# Side-chain changes in a minibinder against a CPXCG protein

The target is a CPXCG motif-containing cysteine-rich protein from Gammaproteobacteria: MEALHEHAIDCPYCGEPMTILVDPSEPQQEYIEDCQICCQPMVVSVQQDWQGDIEVSVRSENDA

The starting design is a 90-residue minibinder: GPLLMVRARVRVYAYISDSPNAPSPSDIIDMKVVEIEVPEDISYDEIADIVLRREYDRLVRVGAKHVMLWIMMGGKLPRVVRRPVERFRQ

Here is the predicted structure of the unmutated complex.
Amino acid sequence: MEALHEHAIDCPYCGEPMTILVDPSEPQQEYIEDCQICCQPMVVSVQQDWQGDIEVSVRSENDA
Amino acid sequence: GPLLMVRARVRVYAYISDSPNAPSPSDIIDMKVVEIEVPEDISYDEIADIVLRREYDRLVRVGAKHVMLWIMMGGKLPRVVRRPVERFRQ
Repeated sequence: MEALHEHAIDCPYCGEPMTILVDPSEPQQEYIEDCQICCQPMVVSVQQDWQGDIEVSVRSENDA
Repeated sequence: GPLLMVRARVRVYAYISDSPNAPSPSDIIDMKVVEIEVPEDISYDEIADIVLRREYDRLVRVGAKHVMLWIMMGGKLPRVVRRPVERFRQ
């Protein structure tokens, strides 16, 4: 079983720092995960950079 | 409106942790992919309930306390849903 990776993020709604789990077998992902603190739906984007490292960002559903 | 059946693909990560949020990766003891056919307007919570009822005996047997479900349906963004295993005890 492939281990999930921990990634630190800040909730775009409440600003609270937290750690989310990311599946490294899928280096290009976008999905919804509710904030652990305020429960608002965060859109999580996972991308692999040119060095092969996983980059994770989060945004609100309505962010342009 | 009319209901079409679509395939939902769910990765079920089983955890030994009592924490319902952000469990440690080292707490993951199992992963399984489950596919079900559901109405296209089903909610992610309903999908989670169906999958966990189906998987309950197995999850109890492996000692799982919580699950993280990565739910994939065509035409929608995937969604992560978390559930305690004991919620589905009958």

The site centres on an exposed target strand running from Gln29 to Asp34. The binder's fourth strand pairs with it through backbone hydrogen bonds from Pro78 and Val80 to target Ile32. Nearby, the binder's first strand and the following loop cover target Leu4 and Leu21, a hydrophobic patch bordered by acidic residues.

All structures here, and all calls on whether binding rises, falls or holds, are computed rather than measured.

## The sheet face and the paired strands

For the R11M/W70R variant, the interface is predicted to bind about as well as the start, which remains the running best. Binder Met11 gives up the arginine's salt bridges to target Asp23 and Glu26, and binder Tyr13 loses its hydrogen bond to Asp23. Where binder Trp70 rests against target Gln29 and Tyr31, arginine only grazes the surface. The contacts don't explain why these losses cost so little.

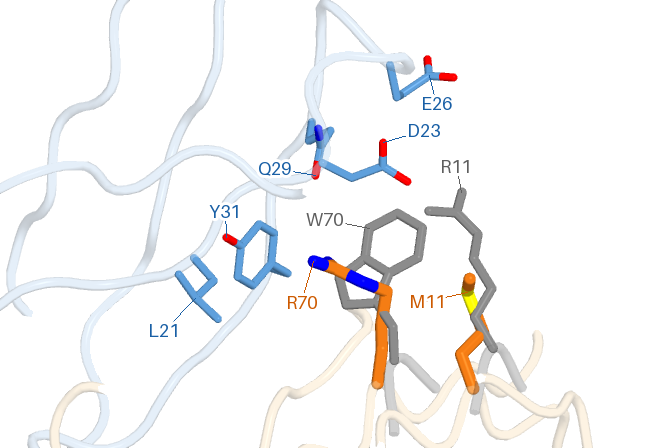
W70R and R11M, with old side chains in gray, new ones in orange, and target Leu21, Asp23, Glu26, Gln29 and Tyr31 in blue. Dashes in these pictures mark polar contacts in a single prediction; the text goes by what most predictions agree on, which may be fewer bonds.

As a result of Y13F/W70R/R82V, predicted affinity decreases. The binder loses the Tyr13 hydroxyl that bonds to target Asp23, the Trp70 ring, and the Arg82 charge that pairs with target Glu33. The complex cannot be modelled reliably, and no single change can be blamed.

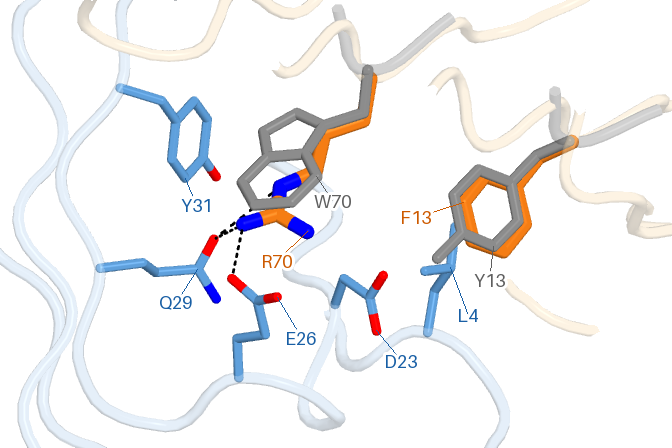
W70R and Y13F beside target Leu4, Asp23, Gln29 and Tyr31.

R79V alone brings a predicted loss of affinity. Binder Arg79 lies against target Ile32 and forms a salt bridge with Asp34. The variant has no dependable placement, but valine generally suits strands, so the missing reach and charge are the likely problem.

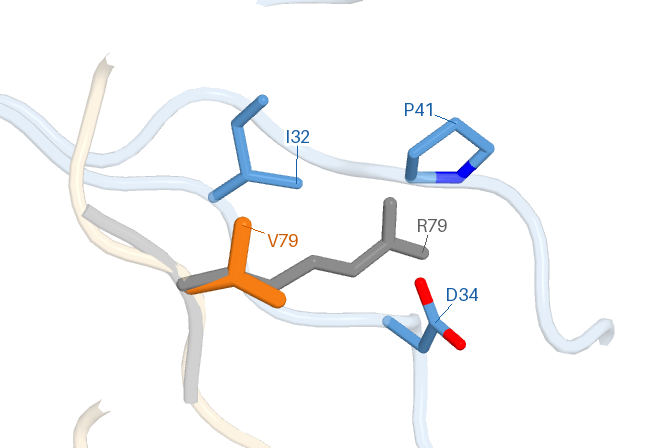
R79V with target Ile32, Asp34 and Pro41.

With A22Y/V80F, the binder is expected to be looser than the running best. Binder Ala22 only brushes target Thr19 and Gln36, while Val80 nestles against target Tyr31 and Glu33. A phenyl ring there might push the paired strands apart, though the new geometry is uncertain and the tyrosine could also be responsible.

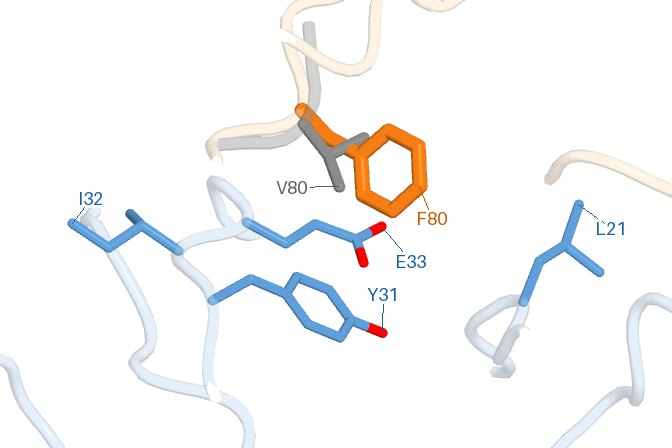
V80F with target Leu21, Tyr31, Ile32 and Glu33.

The Y15E/L77S interface is predicted to bind worse. Originally, binder Tyr15 covers target Leu21, and binder Leu77 sits against target Glu30 and Ile32. No trustworthy arrangement emerges, but both changes put polar groups where nonpolar surface was covered, a plausible cost.

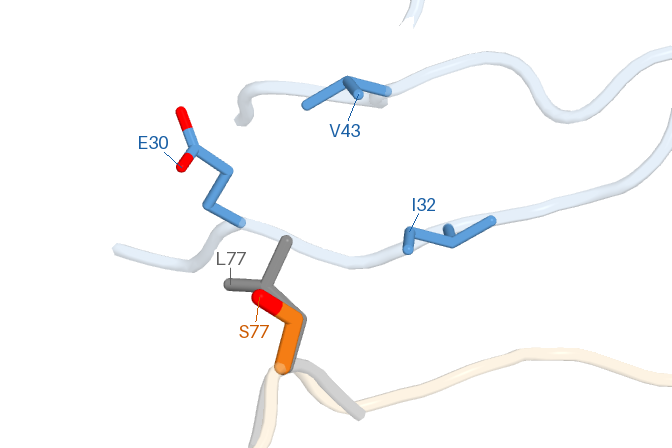
L77S near target Glu30, Ile32 and Val43.

I36L/L77P/R82Y lowers computed affinity and leaves the binding mode unresolved. Binder Ile36 has no lasting target contact, whereas replacing Arg82 removes the salt bridge to target Glu33. Proline at 77 is a reasonable suspect because it lacks a backbone NH and fits strands poorly, but this design doesn't isolate it.

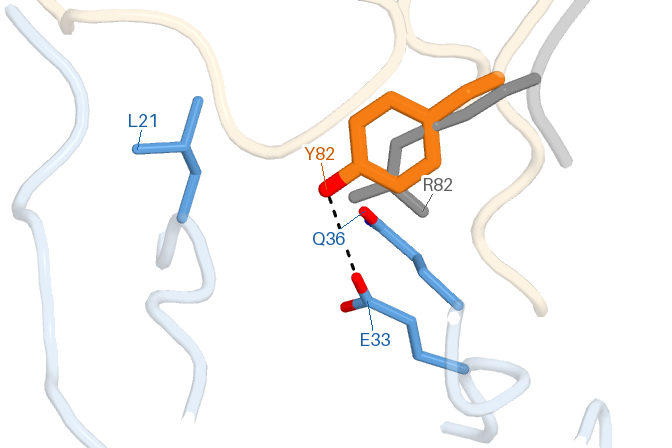
R82Y with target Leu21, Glu33 and Gln36.

For M68V, the prediction is a drop in affinity. Binder Met68, on the third strand, only skims target Leu4, and the variant cannot be placed with confidence. So faint a contact doesn't account for the result.

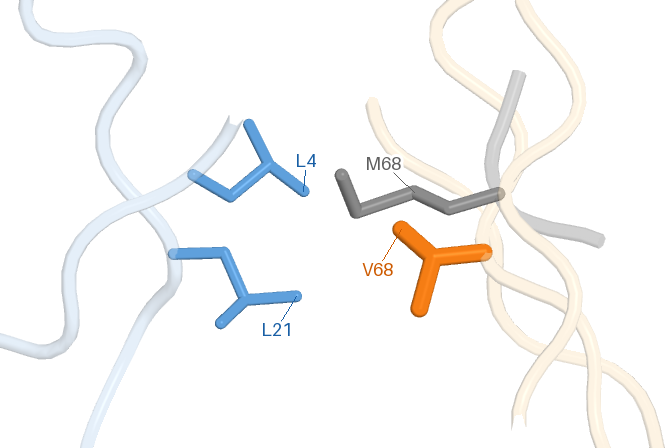
M68V near target Leu4 and Leu21.

R79P is expected to leave the binder far looser than the running best. Proline cannot reproduce the arginine's contacts with target Ile32 and Asp34, and no credible complex is found. It may also distort the backbone between binder residues 78 and 80, which would explain a larger penalty than valine's.

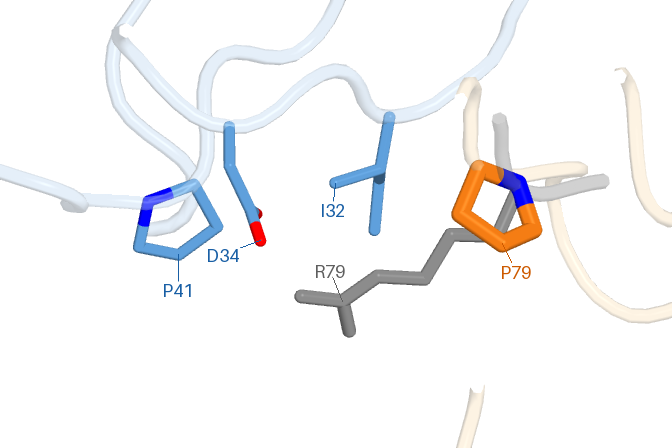
R79P beside target Ile32, Asp34 and Pro41.

The R79A variant binds worse in the prediction, again without a well-defined complex. Alanine has neither valine's branching nor proline's backbone restrictions. That points to the loss the variants share: a long, positive side chain that crosses target Ile32 and reaches Asp34.

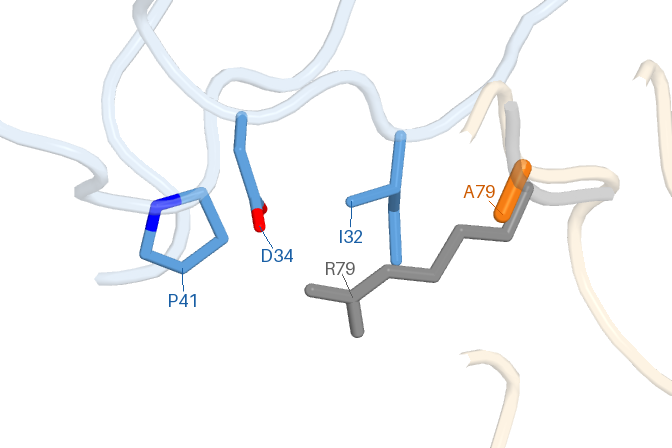
R79A with target Ile32, Asp34 and Pro41.

With L77G, modelled affinity falls sharply, and the binder's position becomes uncertain. Glycine removes the whole side chain that meets target Glu30 and Ile32. Its flexibility probably also loosens the binder strand just where pairing begins.

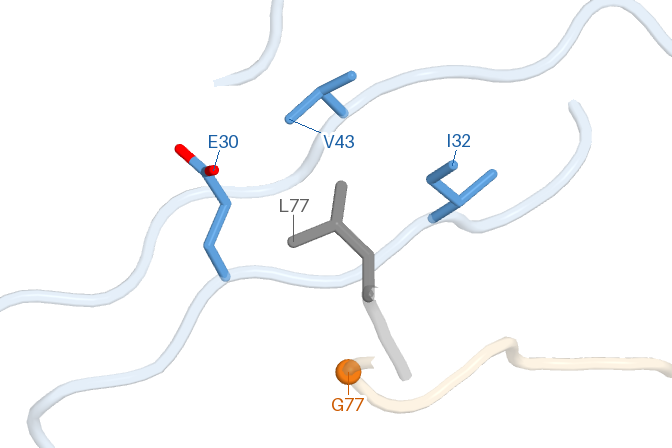
L77G beside target Glu30, Ile32 and Val43.

R79K/R82Y gives a predicted affinity gain and replaces the start as the running best. Binder Lys79 preserves the packing against target Ile32 and the salt bridge to Asp34. Binder Tyr82 trades the salt bridge with target Glu33 for a hydrogen bond and packing against the same residue. Lysine appears to supply what position 79 needs, though either change could be behind the gain.

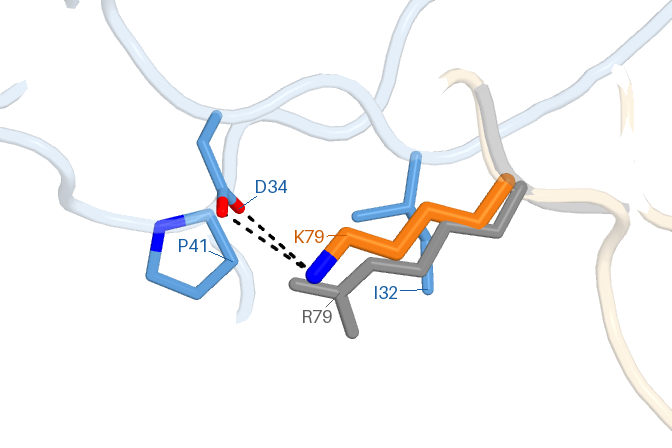
R79K with target Ile32, Asp34 and Pro41.

Adding W70F is expected to make the binder tighter than the running best, and the change is carried forward. Binder Phe70 keeps the contact with target Tyr31 but leaves Gln29, while binder Tyr82 loses its hydrogen bond to target Glu33. The smaller ring may seat more easily, although the contacts themselves show no reason for a gain.

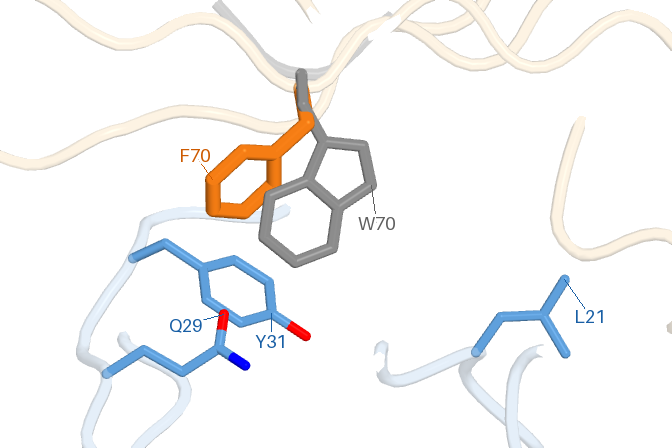
W70F among target Leu21, Gln29 and Tyr31.

With P78A on this background, the interface is predicted to bind worse, so the change is not kept. Binder Ala78 retains the backbone hydrogen bond to target Ile32 but lacks proline's packing against Tyr31. Elsewhere, binder Phe70, Leu77 and Tyr82 gain contacts with target Leu4, Tyr31 and Glu33, respectively. Binder Arg11, Tyr13 and Ile28 lose theirs with target Glu26, Asp23 and Leu4, suggesting a shift that costs more than it returns.

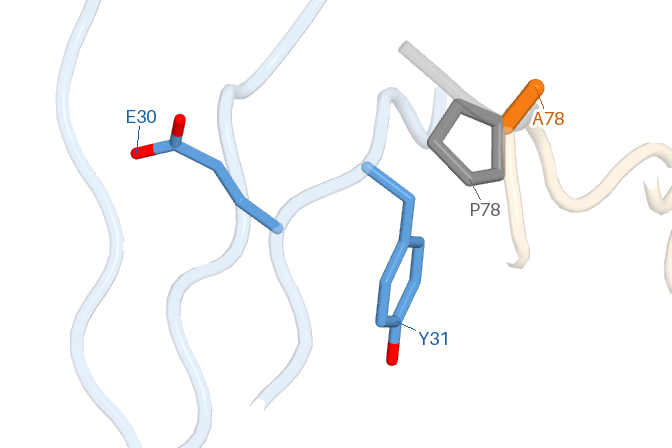
P78A next to target Glu30 and Tyr31.

As a result of K79E, predicted affinity drops steeply. The binder lysine that pairs with target Asp34 becomes an acid facing an already acidic strand. With no reliable structure to inspect, repulsion is an inference, but it fits the preference for arginine or lysine here.

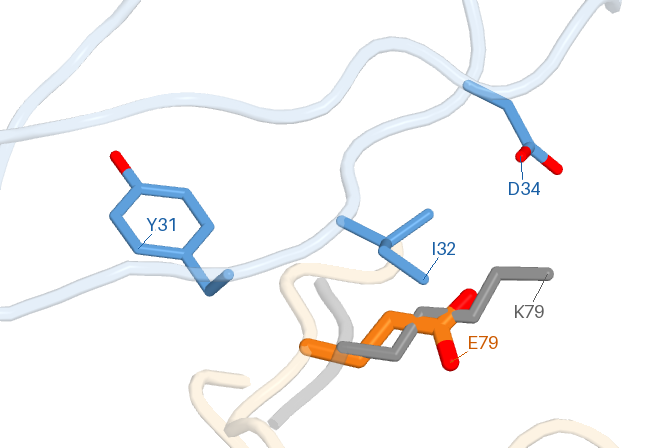
K79E with target Tyr31, Ile32 and Asp34.

## The binder loop and the strand edge

N21T/L52A/Y82F yields a gain in computed affinity, and all three changes join the running best. In the binder loop, Thr21 hydrogen-bonds to target Gln36, which asparagine simply leans against. Binder position 52, in the helix, has no steady target contact before or after, and Phe82 makes only glancing contact with target Glu33, as Tyr82 does by this stage. The new hydrogen bond is an attractive explanation, but its effect isn't separated from the others.

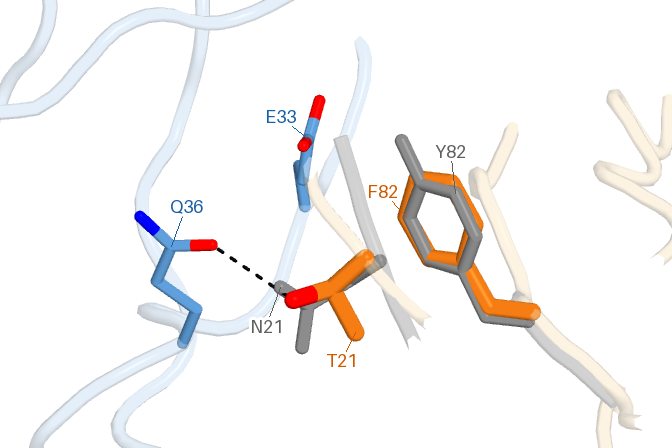
N21T and Y82F with target Glu33 and Gln36.

P78A, tried on this updated design, is predicted to be tighter than the running best and is kept. Binder Ala78 again holds the backbone bond to target Ile32 and gives up Tyr31, and binder Arg11 and Tyr13 again let go of target Glu26 and Asp23. This time the binder loop engages: Pro20 settles against target Gln36, while Thr21 makes a backbone hydrogen bond with target Thr19 and contacts Ile37.

Only N21T/L52A/Y82F distinguishes the two backgrounds. A plausible reading is that alanine lets the binder shift, and that the shift pays off when the loop can make use of it.

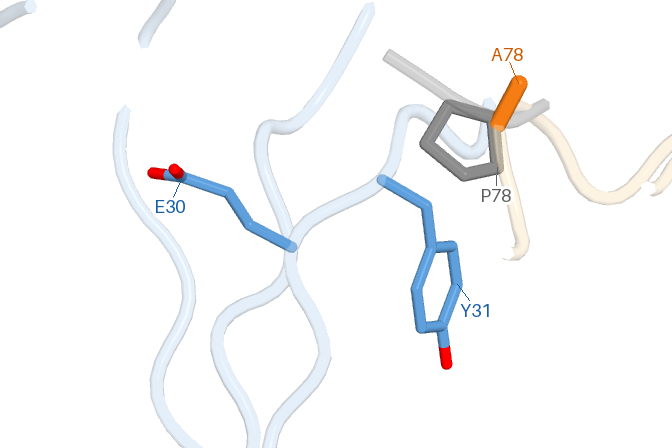
P78A beside target Glu30 and Tyr31.

For P25R, the interface is predicted to bind far worse. Binder Pro25 tucks against target Leu4, Glu6 and Leu21. Arginine instead hydrogen-bonds to the Leu4 backbone and, through its own backbone, to Glu6. Binder Pro20 also loses target Gln36, and binder Thr21 and Pro23 lose their hold on target Thr19. The new polar contacts apparently cannot replace a compact ring that both covers the patch and shapes the loop.

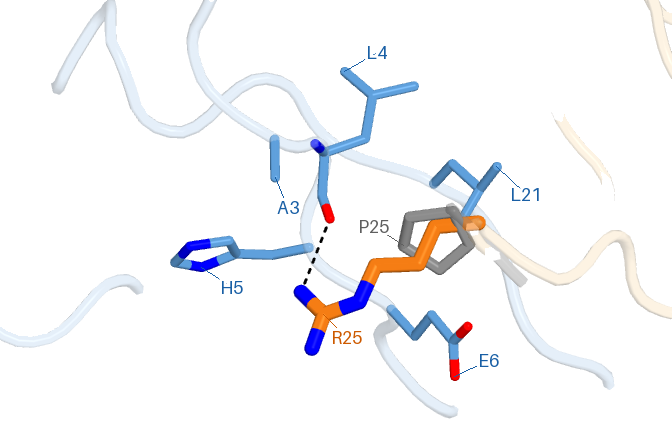
P25R among target Ala3, Leu4, His5, Glu6 and Leu21.

Repeating K79E on the current running best cuts predicted affinity heavily, with no convincing bound arrangement. Binder Lys79 still lies across target Ile32 and pairs with Asp34 before the change, and the added loop contacts seem unable to offset reversing its charge.

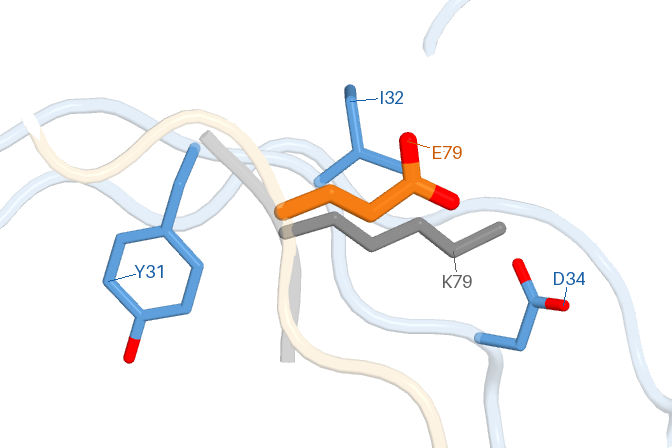
K79E beside target Tyr31, Ile32 and Asp34.

## The interface as a whole

The overall best design carries N21T/L52A/W70F/P78A/R79K/R82F: GPLLMVRARVRVYAYISDSPTAPSPSDIIDMKVVEIEVPEDISYDEIADIVARREYDRLVRVGAKHVMLFIMMGGKLAKVVFRPVERFRQ

It is predicted to bind far better than the start, with a confidently modelled interface. Some contacts have moved along the way: binder Phe70 now meets target Leu4, Met68 meets target Leu21, Leu77 meets target Tyr31, and Phe82 meets target Gln36. Binder Arg83 joins Lys79 in pairing with target Asp34, although binder Asp45 puts a like charge nearby.

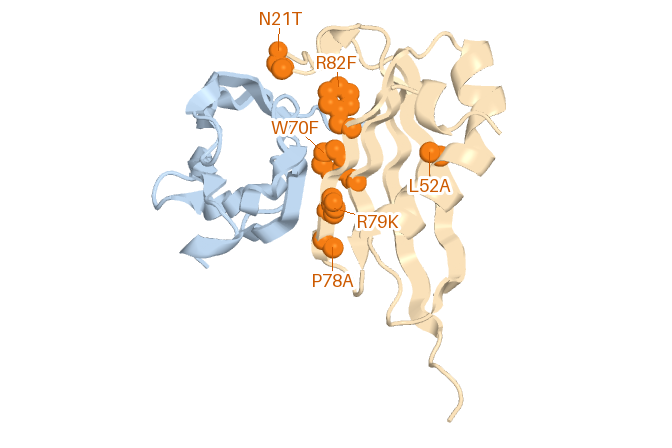
The whole final complex, with the target pale blue, the binder pale orange, and side chains that differ from the start as orange spheres.

The predictions favor a binder strand that pairs with target Ile32 through the backbone of positions 78 and 80. Around that pairing, they prefer leucine at 77, a long positive side chain at 79 for target Asp34, and, on weaker evidence, a compact valine at 80. Over target Leu4 and Leu21, they favor binder Pro25, Met68 and Phe70. Binder Thr21 and Phe82 belong to a favorable combination, and alanine beats proline at 78 only with that combination in place.

The clearest things to avoid are an acid or proline at binder position 79, glycine at 77 and arginine at 25. Short neutral side chains at 79 and valine at 68 also lower predicted affinity.